# Side Chains at the Interface of a Minibinder and a DJ-1/PfpI Family Protein

A leucine on a surface loop distinguishes this site, offering a small hydrophobic foothold among charged side chains. It belongs to our target, a DJ-1/PfpI family protein from Erysipelotrichaceae. The binder is a helical minibinder of 70 residues.

Target sequence: MKAAVLLANGVEEAESVTIVDFLRRAAILCTTFSVDEREITGMQGIRFFADEKLNDSIFDYDMLVVPGGRESIVRFQTDPKVLEILQRFNEEGKWVCAMCSGTRMLEAGDVIQRGRVTGYTGYEEQLKSGVFTDRIVERDGNLITSQGPATAYPFAFALIEAFGQDTTTLKERLMYSFAKGV

Starting binder sequence: SLKGEIRALIREAQELAKNNADAKKTVQEIKDAFEANLGDVQVLESIKRDLQRYIEMLHGANAWAAADAQ

The predicted pose of the binder on its target:
């Protein structure tokens, strides 16, 4: 249906851009929402624009995606609106997806509920409400999680598959199987 | 009018999606949301933005598919 991606300054650019790029290649309506201004400077200093400033139209979306970052996660964790969004998506049985340090938002939003999750290496301490696994991508109910920037490709494929699409052709066009051998 | 603009965008999106079953399903869902919210200007403006963005994405997806067919 349609996916919302949360952005803020200090977001992980490789994760964010990969998620948006792959969802859009699959013809999934994907909108980026900045919790502050539309102009974003990521962790590596790359400047780009979110599609929108955060607003209540996000509640009409079917999937929430929280990329990793450093400053962005601090910004998200302290924003009651972001926590409300996570909680409402989870309560409504919508997709709640996070990767890397973004998985800390699942704990902050109290949406794990003893579910299986993964995250960045060593995040067992950060994600205490769940059962931490070492899978590259973990799916448990409406939760989809992944580990770090290098796992952004399989994470994005799992998001597309959550909408019921096959990813075989997309993987071929991206030369994914060829690149995986590196 | 806003509704008139949205109807025109829906027709454009339908044409762009005609050979893509997943895209056709998405356009139909947007059309259903439009018809269910005719009296809500803020929702209609959000639908218009969604359609404009989706049309751009469909142009990109169709160009990619056409290059592969070569």
């Amino acid at each position: 249906m349609k996916a919302a991606v949360l952005l803020a300054n200090g977001v992980e650019e490789a994760e964010s851009v990969t998620i948006v790029d792959f969802l859009r290649r699959a013809a999934i309506l994907c909108t980026t929402f900045s919790v502050d201004e539309r102009e974003i400077t990521g962790m590596q200093g790359i400047r780009f624009f979110a599609d929108e400033k955060l607003n209540d139209s996000i509640f009409d979306y079917d999937m929430l995606v929280v990329p990793g970052g450093r400053e962005s996660i601090v910004r998200f964790q302290t924003d009651p609106k972001v926590l409300e969004i996570l909680q409402r998506f989870n309560e409504e049985g919508k997709w709640v997806c996070a990767m890397c340090s973004g998985t800390r938002m699942l704990e902050a939003g109290d949406v794990i509920q003893r579910g299986r999750v993964t995250g960045y290496t060593g995040y067992e301490e950060q994600l205490k409400s769940g059962v931490f696994t070492d899978r590259i991508v973990e799916r448990d109910g409406n939760l989809i999680t992944s580990q770090g920037p290098a796992t952004a490709y399989p994470f994005a494929f799992a998001l597309i598959e959550a909408f019921g699409q096959d990813t075989t052709t997309l993987k071929e066009r991206l030369m994914y199987s060829f690149a995986k051998g590196v | 009018s806003l509704k008139g603009e949205i109807r025109a965008l829906i027709r454009e999106a339908q044409e762009l999606a005609k050979n893509n079953a997943d895209a056709k399903k998405t356009v139909q869902e947007i059309k259903d949301a439009f018809e269910a919210n005719l009296g809500d200007v803020q929702v209609l403006e959000s639908i218009k933005r969604d359609l404009q963005r989706y049309i751009e994405m469909l142009h990109g997806a169709n160009a990619w598919a056409a290059a592969d067919a070569q």

All structures and binding outcomes here are predictions, with no affinity measurements behind them.

The starting binder meets the target mainly through helix 3. Its D50, Y54 and M57 gather around that leucine, target L29, while its R49 and R53 face the acidic target pair D51 and E52. Farther along, binder W64 and D68 meet target R173. Each mutant is made from, and compared with, the current lead, which is the best design so far.

## 1. D50F

This helix 3 replacement is predicted to weaken binding. Binder D50 forms a salt bridge with target K2 and rests against target L29, whereas the phenylalanine mutant cannot be placed reliably on the target. An aromatic ring might suit the leucine, but it cannot pair with the lysine's charge, which is a likely cost. D50 stays.

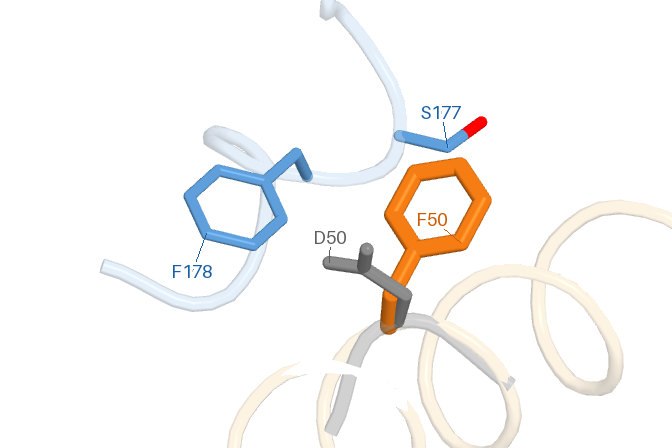
D50F near target S177 and F178, with the old binder laid onto the new pose, the old side chain gray, the new one orange and target residues blue. Each close-up shows one of several predicted models, with close polar atoms joined by dashes; the text goes by what most predictions agree on, which may be fewer bonds.

## 2. D50Q/Y54I

Predicted binding is reduced. Glutamine removes the charge that binder D50 offers target K2. Isoleucine removes the ring and hydroxyl of binder Y54, which lies against target A27 and L29 and hydrogen-bonds to the A27 backbone. No dependable complex emerges, and either helix 3 replacement could be responsible. Neither is kept.

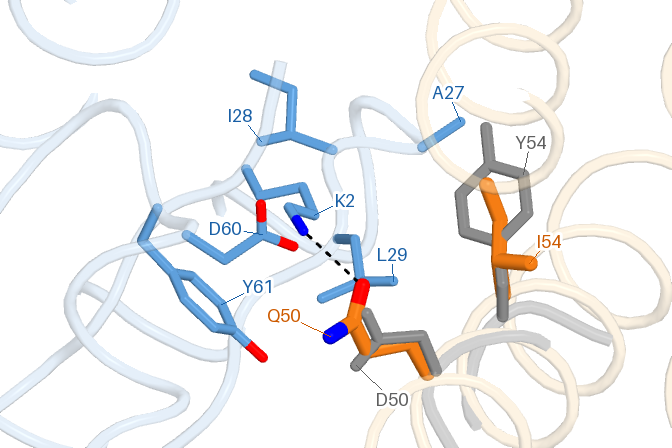
D50Q/Y54I with target K2, A27, I28, L29, D60 and Y61.

## 3. R53E/W64E

This mutant is less likely to bind, by the model. In the current lead, R53 forms salt bridges with target D51 and E52 and a hydrogen bond with target T31, while binder W64 leans on target R173. The mutant's placement is uncertain. Glutamate at 53 would plausibly repel the target's acids, although the paired replacements cannot be judged separately. The starting design remains the current lead.

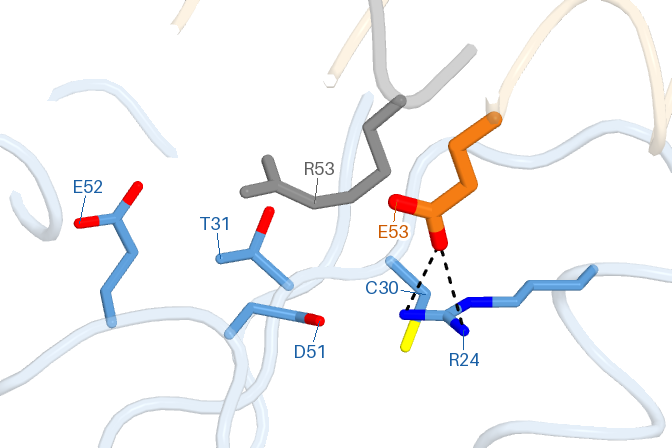
R53E with target R24, C30, T31, D51 and E52.

## 4. A65S

Predicted binding is essentially unchanged. Binder A65, late in helix 3, only grazes target R173, and serine does the same. The added hydroxyl seems to find no useful partner at this edge of the interface, and alanine is retained.

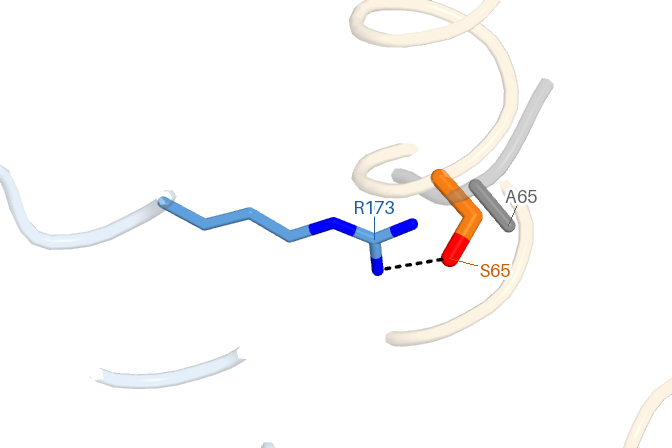
A65S beside target R173.

## 5. S46W/W64E

Together these replacements are predicted to strengthen binding greatly. Binder S46 hardly reaches target S57, but tryptophan lies against both D56 and S57. Toward the other end of helix 3, E64 keeps the contact with target R173 and adds salt bridges to it and to target R25.

Binder R49 also gains packing against target E52 and a hydrogen bond to target S57. Meanwhile, binder R53 loses its bond to target T31, and binder D68 its packing against R173. Broader surface coverage and better charge matching may both contribute. This mutant becomes the current lead.

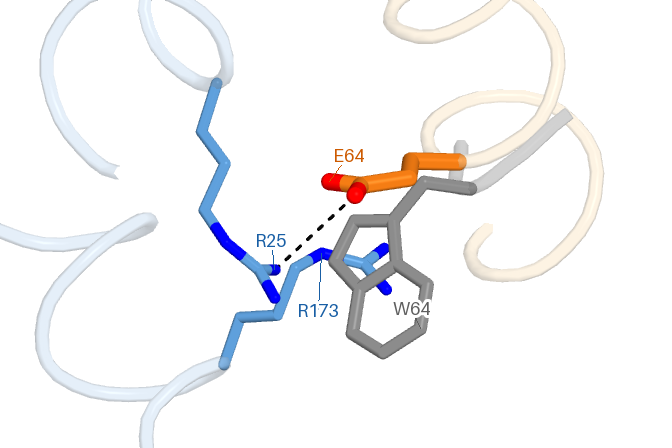
W64E with target R25 and R173.

## 6. W46A/E64Q

The mutant is predicted to bind worse. Alanine gives up the packing against target D56 and scarcely meets S57, and neutral glutamine loses the salt bridges to target R25 and R173. Binder T26 and I30 pick up contacts with target A27 and L29, respectively, but binder R49 loses its bond to target S57 and binder M57 leaves L29. Because both positions change again, their shares remain unresolved. W46 and E64 stay.

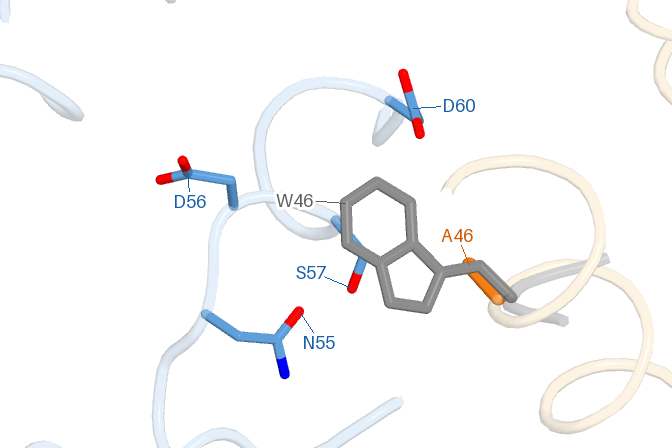
W46A with target N55, D56, S57 and D60.

## 7. Y54F

Removing this hydroxyl from helix 3 is predicted to weaken binding. Phenylalanine still touches target L29, but loses tyrosine's packing against target A27 and its hydrogen bond to that residue's backbone. The hydroxyl probably anchors the ring against the loop, showing how even a conservative replacement can matter. Y54 is retained.

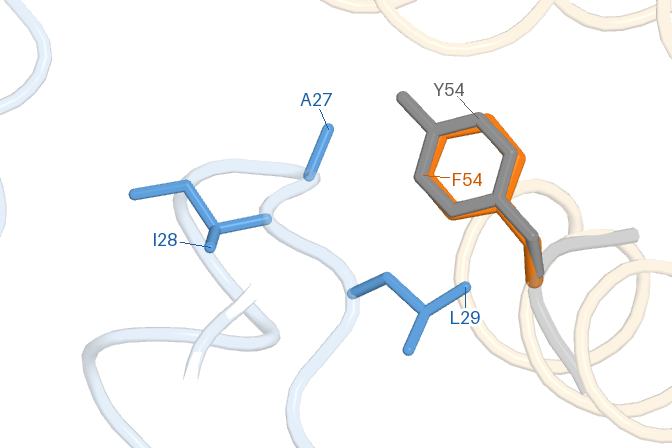
Y54F with target A27, I28 and L29.

## 8. D50W

Predicted binding is sharply reduced. In the current lead, D50 pairs with target K2, touches target L29 and hydrogen-bonds to target Y61. With tryptophan, the model finds no convincing arrangement of the complex. Lost charge pairing, perhaps compounded by bulk, is a reasonable explanation, and the replacement is dropped.

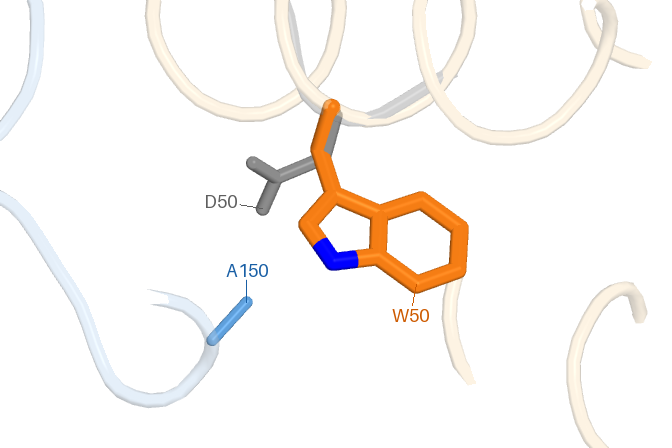
D50W near target A150, with the old binder laid onto the new pose.

## 9. R53K

This mutant is predicted to bind about as well as the current lead. Like arginine, lysine at this helix 3 position rests against target D51 and sits near the positive charge of target R24. Its salt bridge shifts from target E52 to D51. Either basic side chain appears able to serve this acidic patch, and R53 stays.

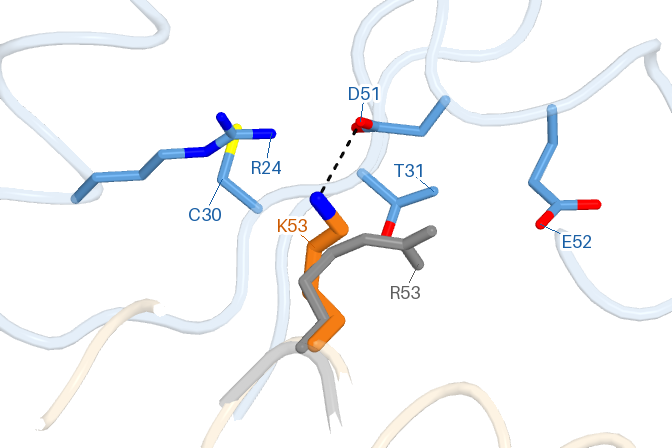
R53K with target R24, C30, T31, D51 and E52.

## 10. R49W/A65L

The model makes this mutant far less likely to bind. Tryptophan at 49 keeps contact with target E52 but loses arginine's salt bridge to it and the hydrogen bond to target S57. Leucine at 65, like alanine, merely brushes target R173, and binder R53 regains its bond to target T31. The lost polar contacts of R49 are the likelier cause, though neither helix 3 replacement is tested alone. Both are discarded.

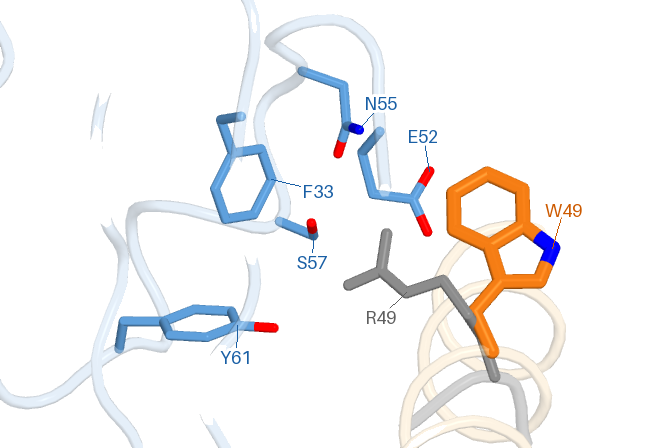
R49W with target F33, E52, N55, S57 and Y61.

## 11. D22F

Predicted binding is improved. Aspartate at this helix 2 position touches only target Q165, whereas phenylalanine also reaches target M1, A27, I28 and F163. Binder E64 additionally settles against target R25. The surface around position 22 is largely nonpolar, so an aromatic ring probably covers it more favorably than a carboxylate can. F22 joins the current lead.

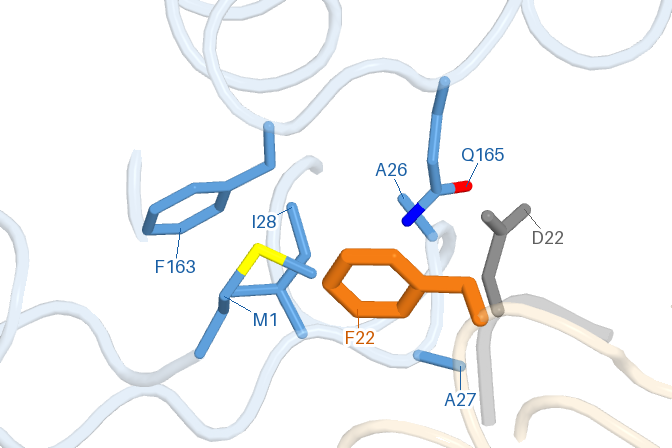
D22F with target M1, A26, A27, I28, F163 and Q165.

## 12. I30L

The replacement leaves predicted binding about the same. Isoleucine and leucine at this helix 2 position both make only glancing contact with target L29. Moving the side chain's branch point apparently matters little here, and I30 is kept.

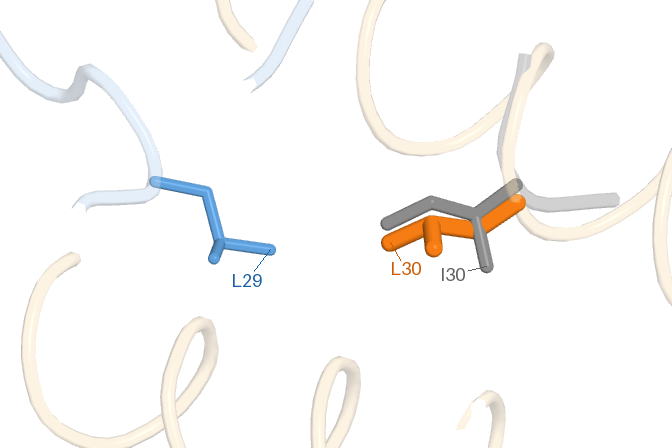
I30L beside target L29.

## 13. W46Q

This mutant is predicted to bind worse. Glutamine still touches target S57 and makes a hydrogen bond to target E52, but loses tryptophan's contact with target D56. Nearby on helix 3, R49 and D50 lose their hydrogen bonds to target S57 and Y61, and binder M57 shifts from target I28 to C30. The large ring may therefore both cover surface and help position its neighbors. W46 stays.

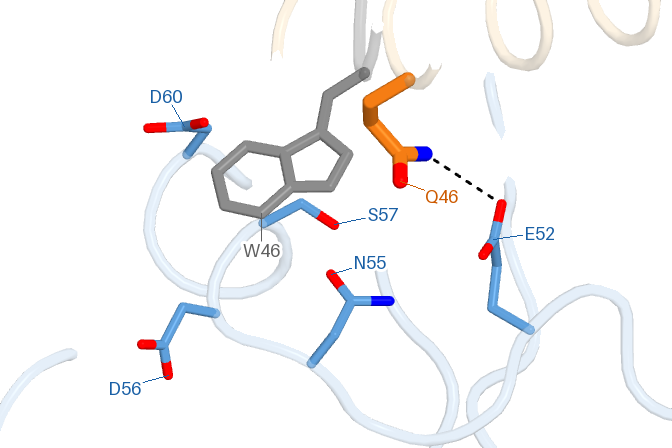
W46Q with target E52, N55, D56, S57 and D60.

## 14. V43K/A61V

The pair is predicted to strengthen binding. Binder V43 has no lasting contact with the target, but lysine reaches target D60 to form a salt bridge. Valine at 61 sits against target A27, as alanine does, while binder E64 loses its packing against target R25. The new charge pair is an attractive explanation, yet a fuller fit against A27 could also help. Both helix 3 replacements enter the current lead.

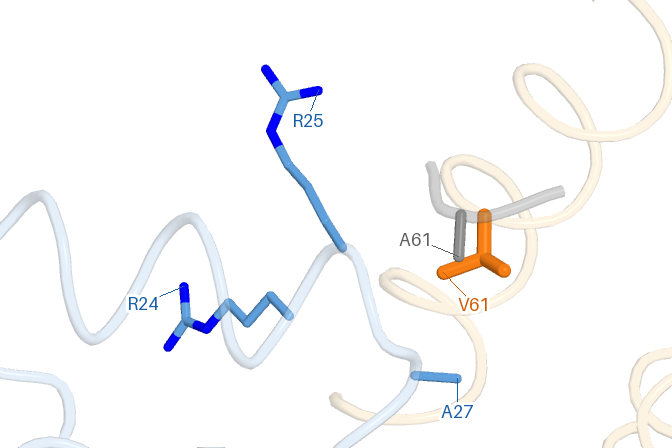
A61V with target R24, R25 and A27.

## 15. E64D

Predicted binding is effectively unchanged. The shorter aspartate keeps the salt bridge to target R25 and still touches target R173, but loses the salt bridge and backbone hydrogen bond to the latter. An acid near these arginines may be enough, with some latitude in geometry. E64 is retained.

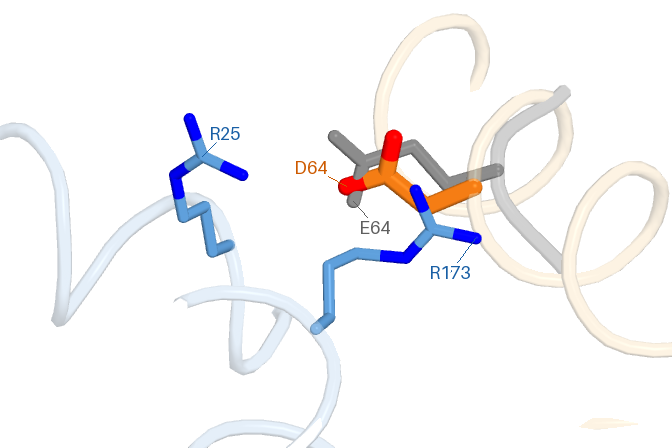
E64D with target R25 and R173.

## 16. E56Q/M57Q

By the model, this mutant is about as likely to bind as the current lead. On helix 3, position 56 makes no persistent target contact in either form. Binder M57 lies across target R24, A27, I28 and L29; glutamine keeps only R24 among these, but hydrogen-bonds to the backbone of target C30. Binder R53 also gains a salt bridge to target D51. The polar gains may offset the lost packing. Neither replacement is carried forward.

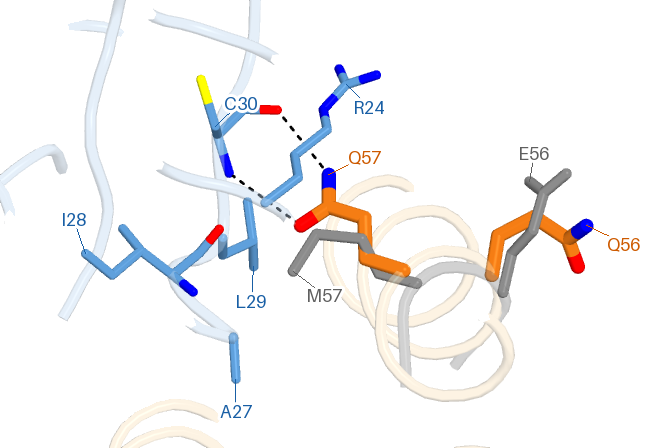
E56Q/M57Q with target R24, A27, I28, L29 and C30.

## 17. T26V/D50F

These replacements are predicted to weaken binding. On helix 2, valine touches target M1 but cannot make threonine's hydrogen bond to its backbone. On helix 3, F50 fits against target K2, S57 and Y61, giving up aspartate's salt bridge to K2, hydrogen bond to Y61 and contact with L29.

Binder K25 gains contact with M1 and binder R53 pairs with target D51, while binder R49 loses its bond to S57. The ring can thus be accommodated, but packing seems a poor substitute for the polar contacts at one or both positions. The current lead stands.

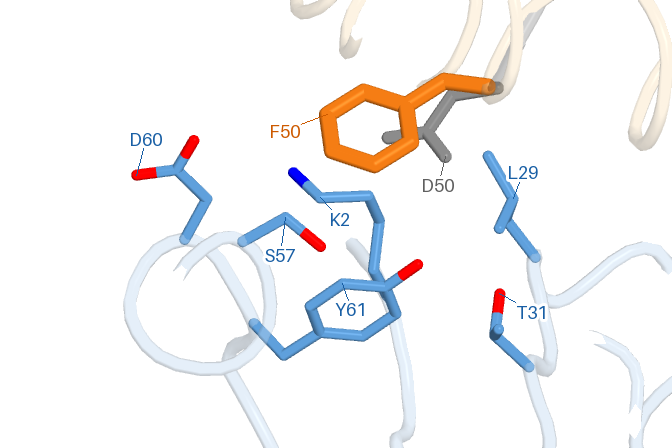
D50F with target K2, L29, T31, S57, D60 and Y61.

## 18. E35L/M57Q

There is no clear change in predicted binding. Neither glutamate nor leucine at position 35, on helix 2, engages the target steadily. Binder Q57 again keeps target R24 and trades methionine's other packing for a hydrogen bond to the target C30 backbone, and binder R53 again pairs with target D51. This supports the idea that position 57 accepts either chemistry. E35 and M57 stay.

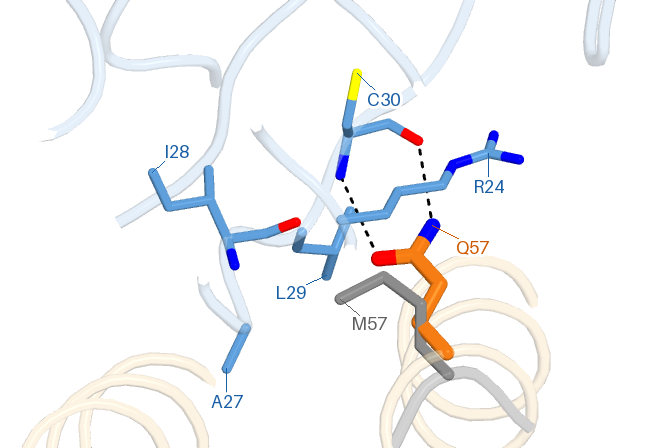
M57Q with target R24, A27, I28, L29 and C30.

## What this target wants from a binder

The best design overall is mutant 14, which carries D22F/V43K/S46W/A61V/W64E relative to the start. It is predicted to bind far better than the starting design, and its interface is modelled with confidence.

Final binder sequence: SLKGEIRALIREAQELAKNNAFAKKTVQEIKDAFEANLGDVQKLEWIKRDLQRYIEMLHGVNAEAAADAQ

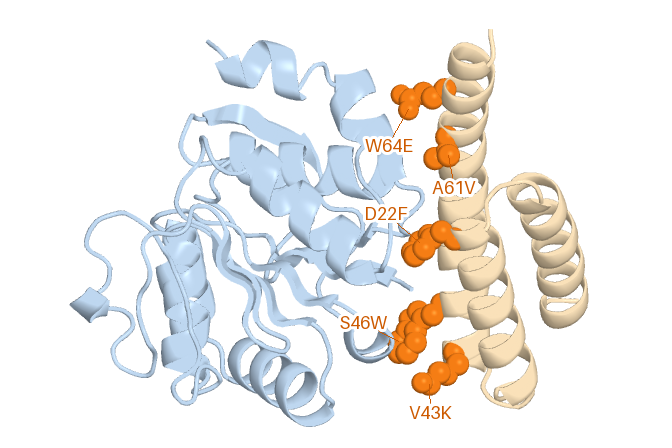
The whole final complex, with the target pale blue, the binder pale orange and the side chains that differ from the start as orange spheres.

At the center of the interface, the predictions favor specific polar contacts around target L29. Binder position 50 does best with aspartate, facing target K2 and Y61, and position 54 with tyrosine, whose hydroxyl reaches the target A27 backbone. Position 57 appears to accept methionine or glutamine.

On the flanks, they favor aromatic side chains: phenylalanine at binder position 22, against the nonpolar patch around target I28 and F163, and tryptophan at 46, over target D56 and S57.

Along helix 3, they favor complementary charges. Arginine at 49 and arginine or lysine at 53 face the acidic patch of target D51 and E52, lysine at 43 meets target D60, and glutamate or aspartate at 64 faces target R25 and R173. The case for K43, R49, the neutral V61 and an acid at 64 rests on paired replacements, so it is less certain.

The predictions argue against neutral or bulky residues at binder position 50, removing the hydroxyl at 54, shrinking 46 and, more tentatively, giving up the positive charge at 49 or 53. Positions with little target contact, such as 30, 35, 56 and 65, show no predicted gain in the mutants tried.